A helical minibinder against a BlaI/MecI/CopY family regulator

A phenylalanine on one of the target's helices is the landmark of this site, and side chains from the first and third helices of the starting binder gather around its ring. The target is a BlaI/MecI/CopY family transcriptional regulator from Verrucomicrobium, possibly a single domain of it, and the binder has 74 residues. Every structure and every effect on binding described here comes from computation, not experiment.

Target sequence: MKRKLHELSRRERQIMELILVKGSASAAEVEAGIPDAPSYSAIRALLRILEEKGHLKHREEGGRYVYEPIEAPQTASRSALQQVVKTFFGGSLADAVAAFVDDKDGDLSSDELKRLEDIIKKAGKPGSEPRAS

Starting binder: SSRRSIRRIARRLLRRYRKAFPDAARYSPEMLAYEAVSYYEERAEEGRFSLGDPEDRGVVAFFIAPYLFQRLSQ

The two are predicted to dock like this:
Amino acid sequence: MKRKLHELSRRERQIMELILVKGSASAAEVEAGIPDAPSYSAIRALLRILEEKGHLKHREEGGRYVYEPIEAPQTASRSALQQVVKTFFGGSLADAVAAFVDDKDGDLSSDELKRLEDIIKKAGKPGSEPRAS
Amino acid sequence: SSRRSIRRIARRLLRRYRKAFPDAARYSPEMLAYEAVSYYEERAEEGRFSLGDPEDRGVVAFFIAPYLFQRLSQ
């Protein structure tokens, strides 16, 4: 777990995990959700820093900012897998799976491999996500 | 059967992931996904993500496993 620590401070990590789990949060919701929370003004500054670092975005609701991740973690994970498969496995999810599993575990059928590839292709389409970002 | 094979493959991927990230059970799934993506993007941008590296292979296994578990849930 070494790369996360060099990018995010302990407080930034606490805030990010809360927002990732909740889906979105205002500064007040962050303050209420973190044990031993720093001051409200410190939380607002940390939220701006996380936004400047490209981890969060905001929208306004009733005169307050509500922060959310730039991309849902599961969506981002699917997109990263597609890039890995494209870069290292010629676009073949089947080859990617085979590289990490011995034959003694059994083979996926052609239909199963095609289904996995279809899931990855859908995750990578720009228009497949709700709401434009 | 194909369902048994998928389950076996998913278990092997999880073992590889857990070997690379032994504290994974202590973190929320959302944070793990975030960390794995951040790790991948940084190393890929620097041109250093490599299937020869055990941690990088563990990250790939982490990305694959949810699709296999999703299949098993159906």

Each variant makes replacements in the binder and is compared with the running best, initially the starting design.

The first variant changes Ile9 to Tyr, Arg12 to Tyr, Tyr34 to Asn and Phe63 to Leu. Ile9 rests on target Val101 and Leu108, Arg12 pairs with target Asp105, Tyr34 covers target Met16, Leu20 and His55, and Phe63 meets target Ala80, Leu81 and Val84. Predicted affinity is far lower. No reliable binding arrangement emerges, so no single replacement can be blamed.

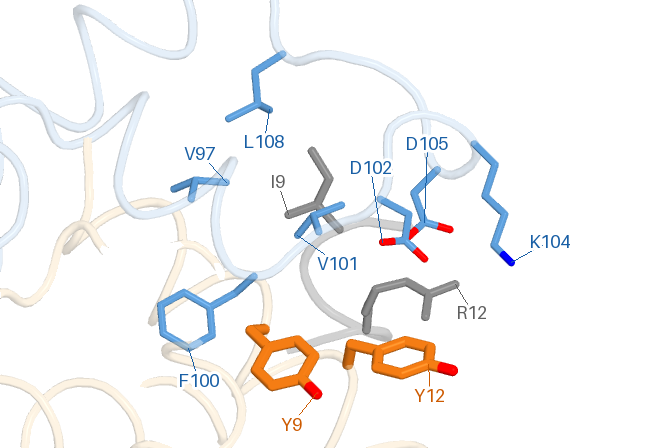
Arg12 to Tyr and Ile9 to Tyr on the earlier pose near target Val101, Asp105 and Leu108, with old side chains gray, new ones orange and target residues blue. Dashes in these pictures mark polar contacts in a single prediction; the text follows the consensus of the predictions, so the two can differ.

Val37 to Thr and Tyr67 to Glu alter residues lying against target Ala76 and Ser77, and target Leu81, respectively. The pair is predicted to be neutral and is not kept. Thr37 hydrogen-bonds to the backbone of target Ser77, and Glu67 forms a salt bridge with target Arg78 while still touching Leu81. The polar gains may only offset lost nonpolar surface.

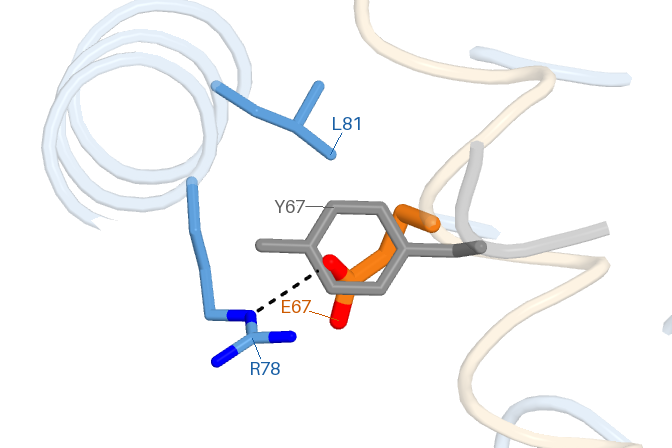
Tyr67 to Glu beside target Arg78 and Leu81, with the old binder overlaid on the new pose.

Next, Tyr34 to Leu and Tyr67 to Arg, at the contacts just described, accompany Ile6 to Val and Arg43 to Glu, which have no steady partners. The variant ranks much lower, and its placement is uncertain. Losing the ring at position 34 is one possible cause.

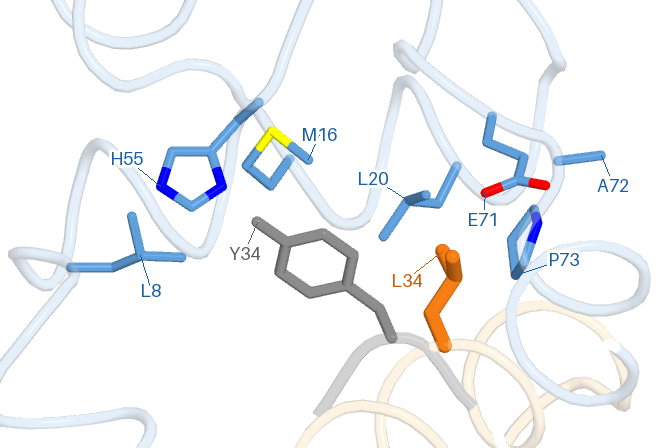
Tyr34 to Leu on the earlier pose, near target Met16, Leu20 and His55.

Glu42 to Asp shortens a residue bonded to target Arg3 and His6, while Phe49 to Leu trims a loop residue on target Phe88. The combination is predicted to be deleterious. Leu49 keeps its partner, but Asp42 only grazes target Lys2 and Lys4, and the binder shifts, bringing its Glu41 near target Glu71. The shorter acid may be unable to reach its former partners.

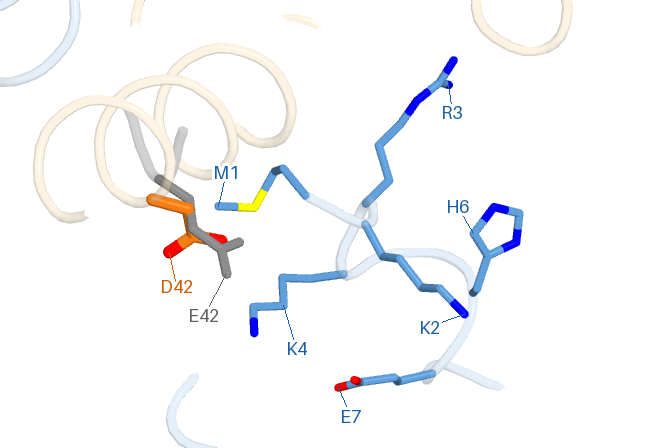
Glu42 to Asp beside target Lys2, Arg3, Lys4 and His6.

Ser2 to Leu and Tyr39 to Arg change positions with no steady target contact. Predicted affinity is higher, and this becomes the running best. Leu2, in the first helix, now lies against target Ile119 and Arg115, whereas Arg39 finds no partner. An extended nonpolar interface is the likely reason, although neither replacement is tested alone.

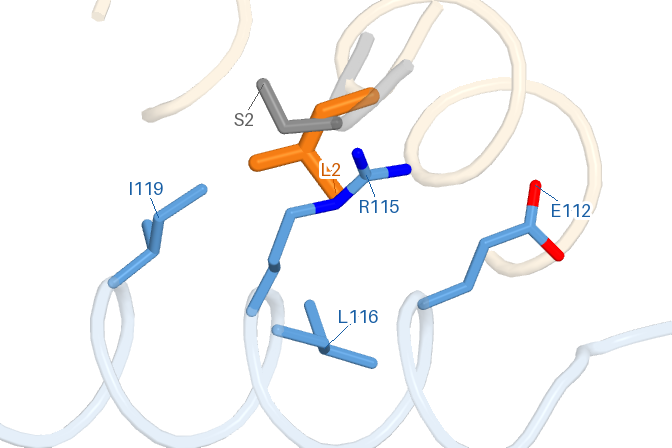
Ser2 to Leu near target Arg115 and Ile119, with the old binder overlaid on the new pose.

Ser38 to Tyr replaces a hydrogen-bond partner of the target Leu5 backbone, and Phe63 to Ile replaces a ring spanning target Ser77, Ala80, Leu81 and Val84. This variant ranks far lower. Tyr38 touches target Lys2 instead, and Ile63 retains only Ala80 and Leu81. The branched side chain probably covers this helical face less well.

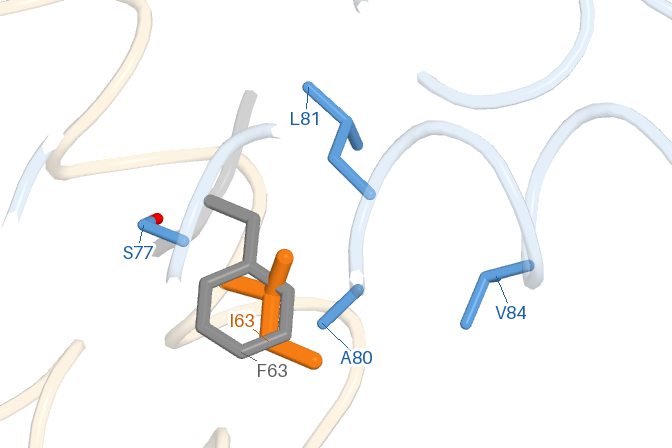
Phe63 to Ile against target Ser77, Ala80, Leu81 and Val84.

Arg12, now without a steady contact, changes to Phe, and Ile64, packed against target Val97 and Phe100, changes to Tyr. The pair is predicted to be strongly deleterious. With no dependable model of the complex, crowding by the larger, hydroxyl-bearing ring at 64 remains a guess.

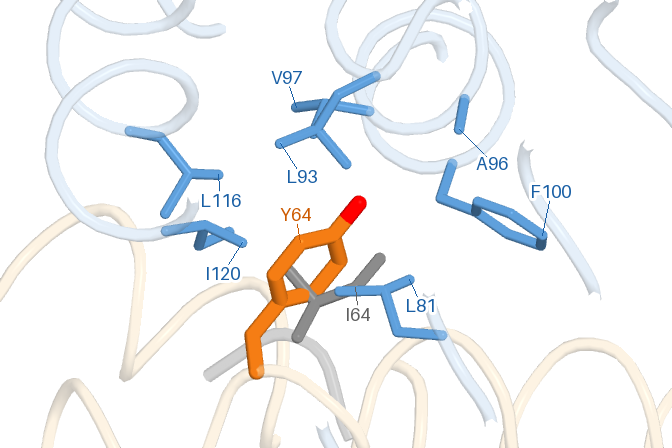
Ile64 to Tyr among target Ala96, Val97 and Phe100.

The next variant combines Tyr27 to His, Met31 to Leu, Glu35 to Ala and Tyr40 to Glu. Tyr27 brushes target Arg13 and Glu17, Met31 packs on both and on Leu5, Glu35 pairs with Arg13, and Tyr40 covers target Ala80, Gln83 and Val84. Predicted affinity is much lower, with no trustworthy pose. Disturbing several neighbors of target Arg13 together may contribute.

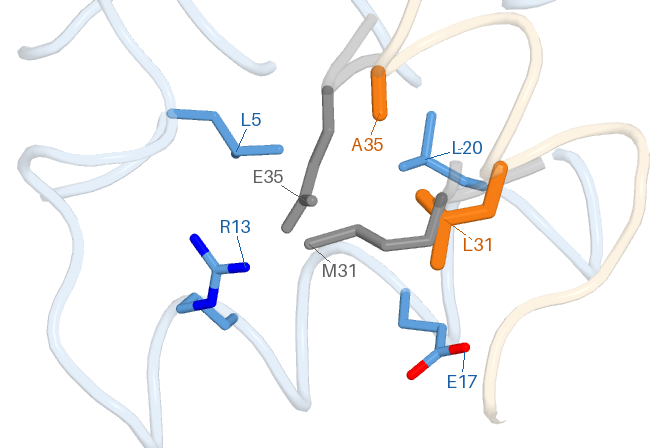
Met31 to Leu and Glu35 to Ala on the earlier pose, near target Leu5, Arg13 and Glu17.

Tyr27 to Glu, Tyr34 to Phe, Ser38 to Gln and Tyr67 to Glu follow. The old residues respectively graze target Arg13, hydrogen-bond to target His55, hold the target Leu5 backbone and touch target Leu81. Together they are predicted to be beneficial, and all enter the running best. Glu27 and Glu67 form salt bridges with target Arg13 and Arg78. Phe34 packs on target Leu8, Met16, Leu20 and His55, while Gln38 hardly reaches His55. Charge pairing and nonpolar packing may outweigh the lost hydrogen bonds, but the credit cannot be divided.

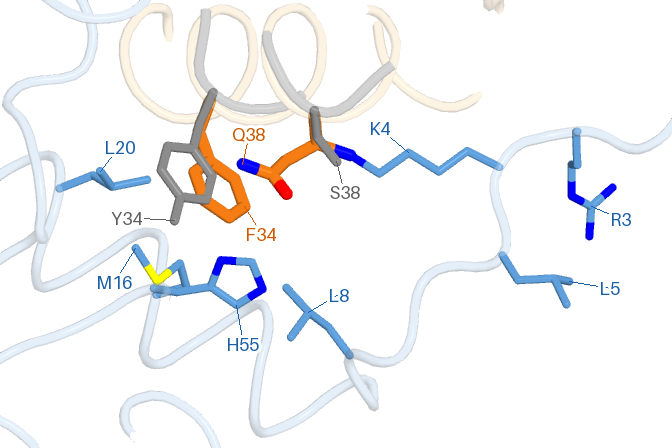
Tyr34 to Phe and Ser38 to Gln near target Leu5, Leu8, Met16, Leu20 and His55.

Leu51 to Glu alters a loop contact with target Phe88 and Phe89, and Arg57 to Asn alters one with target Phe100. The result ranks far lower. Glu51 stays against the rings, where a carboxylate is probably costly to desolvate, and the shorter Asn57 loses contact.

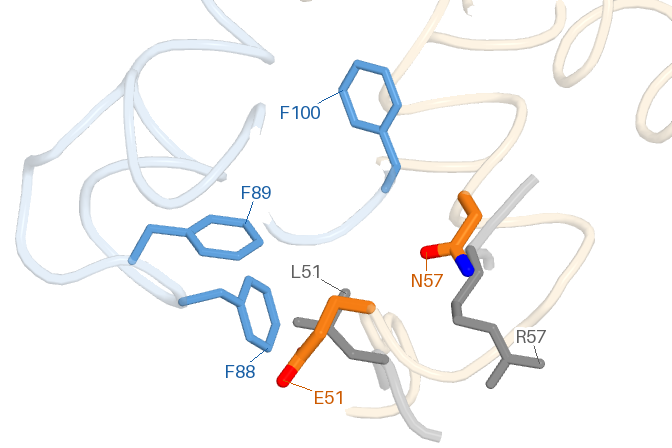
Leu51 to Glu and Arg57 to Asn near target Phe88, Phe89 and Phe100.

Arg16 to Ala, Val37 to Thr, Gln38 to Ser and Arg71 to Glu come together. Arg16 lies on target Phe100, Val37 on target Ala76 and Ser77, and Gln38 near target His55; Arg71 hydrogen-bonds to the target Ile120 backbone. Predicted affinity is lower. Ala16 and Ser38 touch nothing steadily, and Thr37 keeps only Ala76. Glu71 meets target Ile119 and Ala123 but cannot donate a side-chain hydrogen bond. Small losses plausibly accumulate.

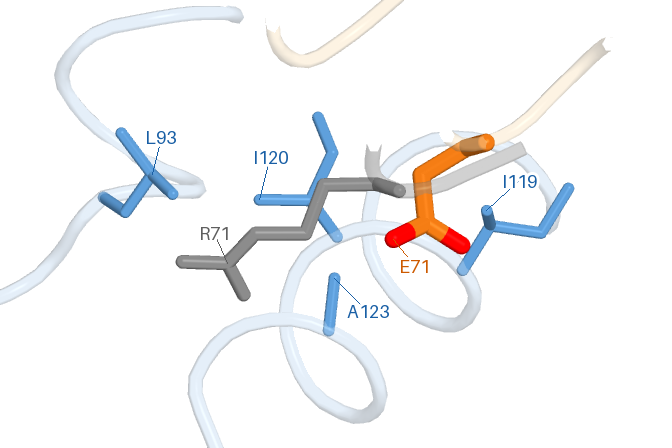
Arg71 to Glu beside target Ile119, Ile120 and Ala123.

Met31 to Glu changes a residue packed on target Arg13 and Glu17, while Arg71 to Ile changes the partner of the target Ile120 backbone. The effect is predicted to be strongly deleterious, and the binder finds no clear placement. Repulsion from target Glu17 and a missing hydrogen-bond donor are both plausible causes.

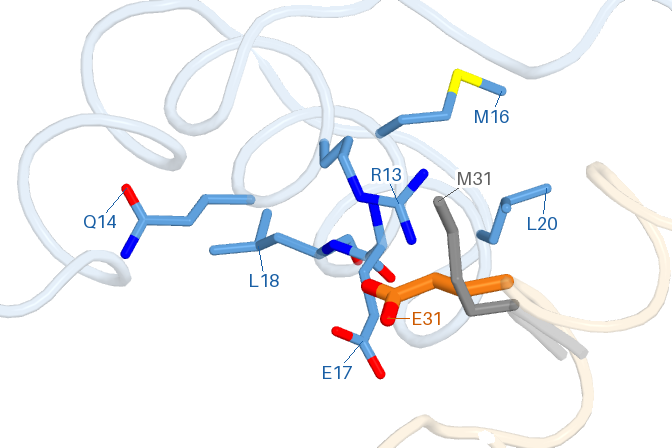
Met31 to Glu on the earlier pose, near target Arg13 and Glu17.

Phe34 to Asn and Ile64 to Arg replace residues on the target Met16 and Leu20 patch and on target Ala96 and Phe100, respectively. Arg39 to Trp and Ser50 to Tyr, without steady contacts, accompany them. The variant ranks much lower and yields no reliable pose. Polar side chains probably suit these nonpolar patches poorly.

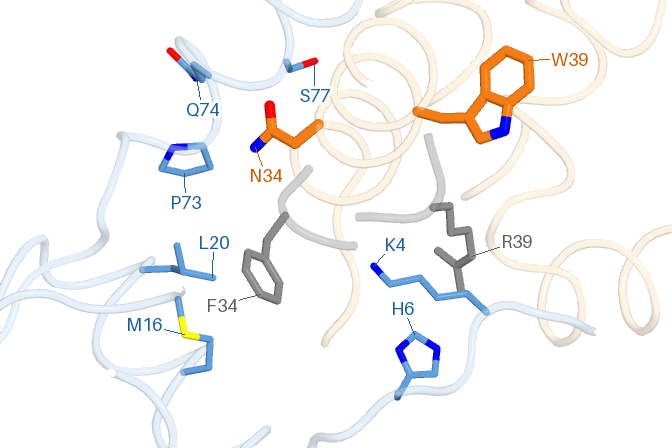
Phe34 to Asn and Arg39 to Trp on the earlier pose, with target Lys4, His6, Met16 and Leu20.

Another variant carries Gln38 to Tyr, Tyr40 to Thr, Arg57 to Phe and Gln70 to Met. Their respective target partners are His55 (marginally), the Gln83 region, Phe100 and, by hydrogen bond, Arg78. Predicted affinity is far lower. The pose is too uncertain for contacts to explain why.

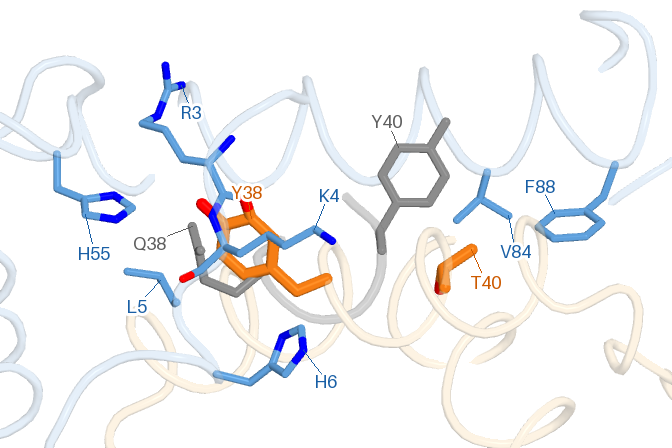
Tyr40 to Thr and Gln38 to Tyr near target His55, Val84 and Phe88.

Val60 to Ile enlarges a third-helix residue on target Val84 and Phe100, and Phe63 to Leu shrinks one on target Ser77, Ala80 and Leu81. This pair ranks lower. Both keep their partners, but binder Ala61 leaves target Phe100, hinting that side-chain shape matters even when the chemistry is conserved.

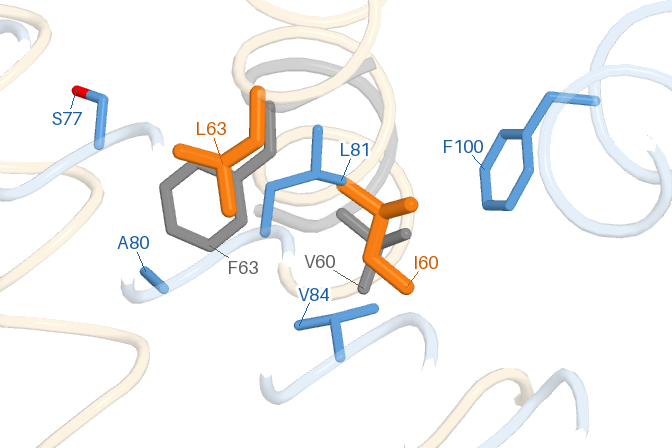
Phe63 to Leu and Val60 to Ile against target Ala80, Leu81, Val84 and Phe100.

Glu27 to Lys reverses the charge paired with target Arg13, and Tyr40 to Thr removes the ring on target Ala80, Gln83 and Val84. The combination is predicted to be neutral, so the running best stands. Lys27 sits near the like-charged Arg13, and Thr40 scarcely touches Val84, which binder Phe49 now reaches. Neither original contact appears essential.

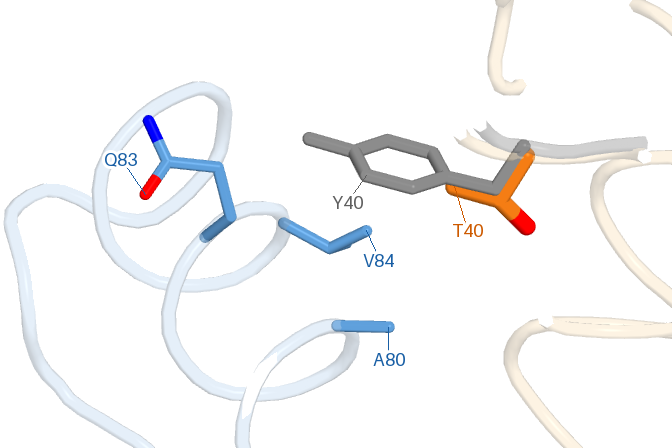
Tyr40 to Thr beside target Ala80, Gln83 and Val84.

Ile9 to Leu, Phe34 to Met, Tyr40 to Phe and Ala61 to Glu affect contacts centered on target Val101 and Leu108, Met16, Gln83 and Phe100, respectively. The set is predicted to be deleterious. Met34 keeps target Leu20 but trades Leu8, Met16 and His55 for Pro73 and Ala76. Leu9 loses target Leu108, Phe40 keeps its packing, and Glu61 puts charge against target Phe100. Poorer nonpolar fit is a reasonable inference.

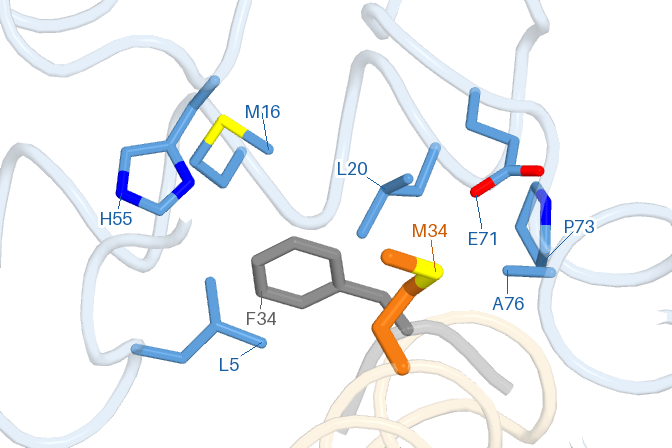
Phe34 to Met among target Met16, Leu20, His55, Pro73 and Ala76.

Glu30 to Asn shortens a side chain lying on target Leu20, Val21 and Pro73, and Gln70 to Tyr replaces a hydrogen-bond partner of target Arg78. Predicted affinity is lower. Asn30 bonds to the Leu20 backbone but loses Val21, and Tyr70 merely packs on Arg78. The new bond apparently does not cover the losses.

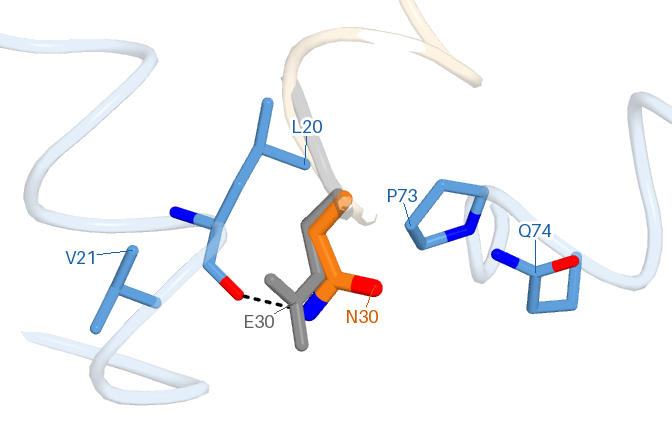
Glu30 to Asn near target Leu20, Val21 and Pro73.

Leu13 to Lys, Arg16 to Thr and Arg57 to Tyr all change neighbors of target Phe100, and Arg3 to Gln changes a residue without steady contact. The variant ranks far lower. Lys13 stays on the ring, Thr16 loses it, and Tyr57 instead hydrogen-bonds to the target Ala99 backbone. Uncovering Phe100 is the likeliest explanation.

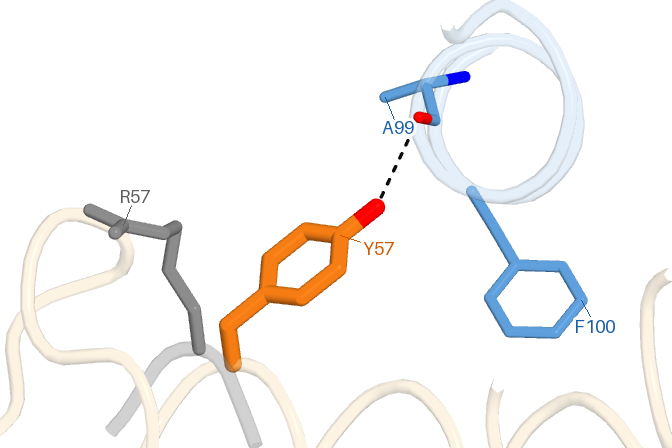
Arg57 to Tyr beside target Ala99 and Phe100.

The best design overall carries Ser2 to Leu, Tyr27 to Glu, Tyr34 to Phe, Ser38 to Gln, Tyr39 to Arg and Tyr67 to Glu. It ranks far higher than the starting design, with a confidently predicted interface.

Final binder: SLRRSIRRIARRLLRRYRKAFPDAARESPEMLAFEAVQRYEERAEEGRFSLGDPEDRGVVAFFIAPELFQRLSQ

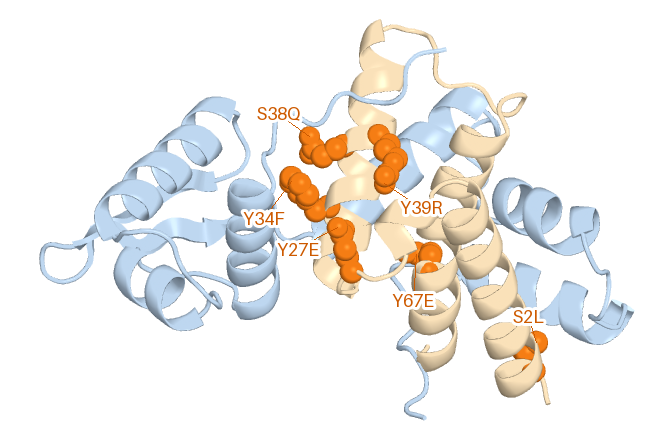
The final complex, with the target pale blue, the binder pale orange and side chains that differ from the start as orange spheres.

The predictions favor a binder that encloses target Phe100 with Leu13, Val60, Ala61, Ile64 and the long side chains of Arg16 and Arg57. They favor aromatic rings at binder position 34, over target Met16 and Leu20, and at 63, over target Ala80 and Leu81. Nonpolar residues suit position 51, against target Phe88 and Phe89, and position 2, against target Ile119, as does Met31 beside target Arg13 and Glu17. At the edges, binder Gln70 and Arg71 supply hydrogen bonds, and glutamates at 27 and 67 complement target arginines, although these salt bridges are not shown to help alone. Because replacements always come in groups, the cautions are inferences: avoid new charges against the target's phenylalanines, smaller side chains at 34 and 63, bulk at 64, and shortening the residues that cover target Phe100.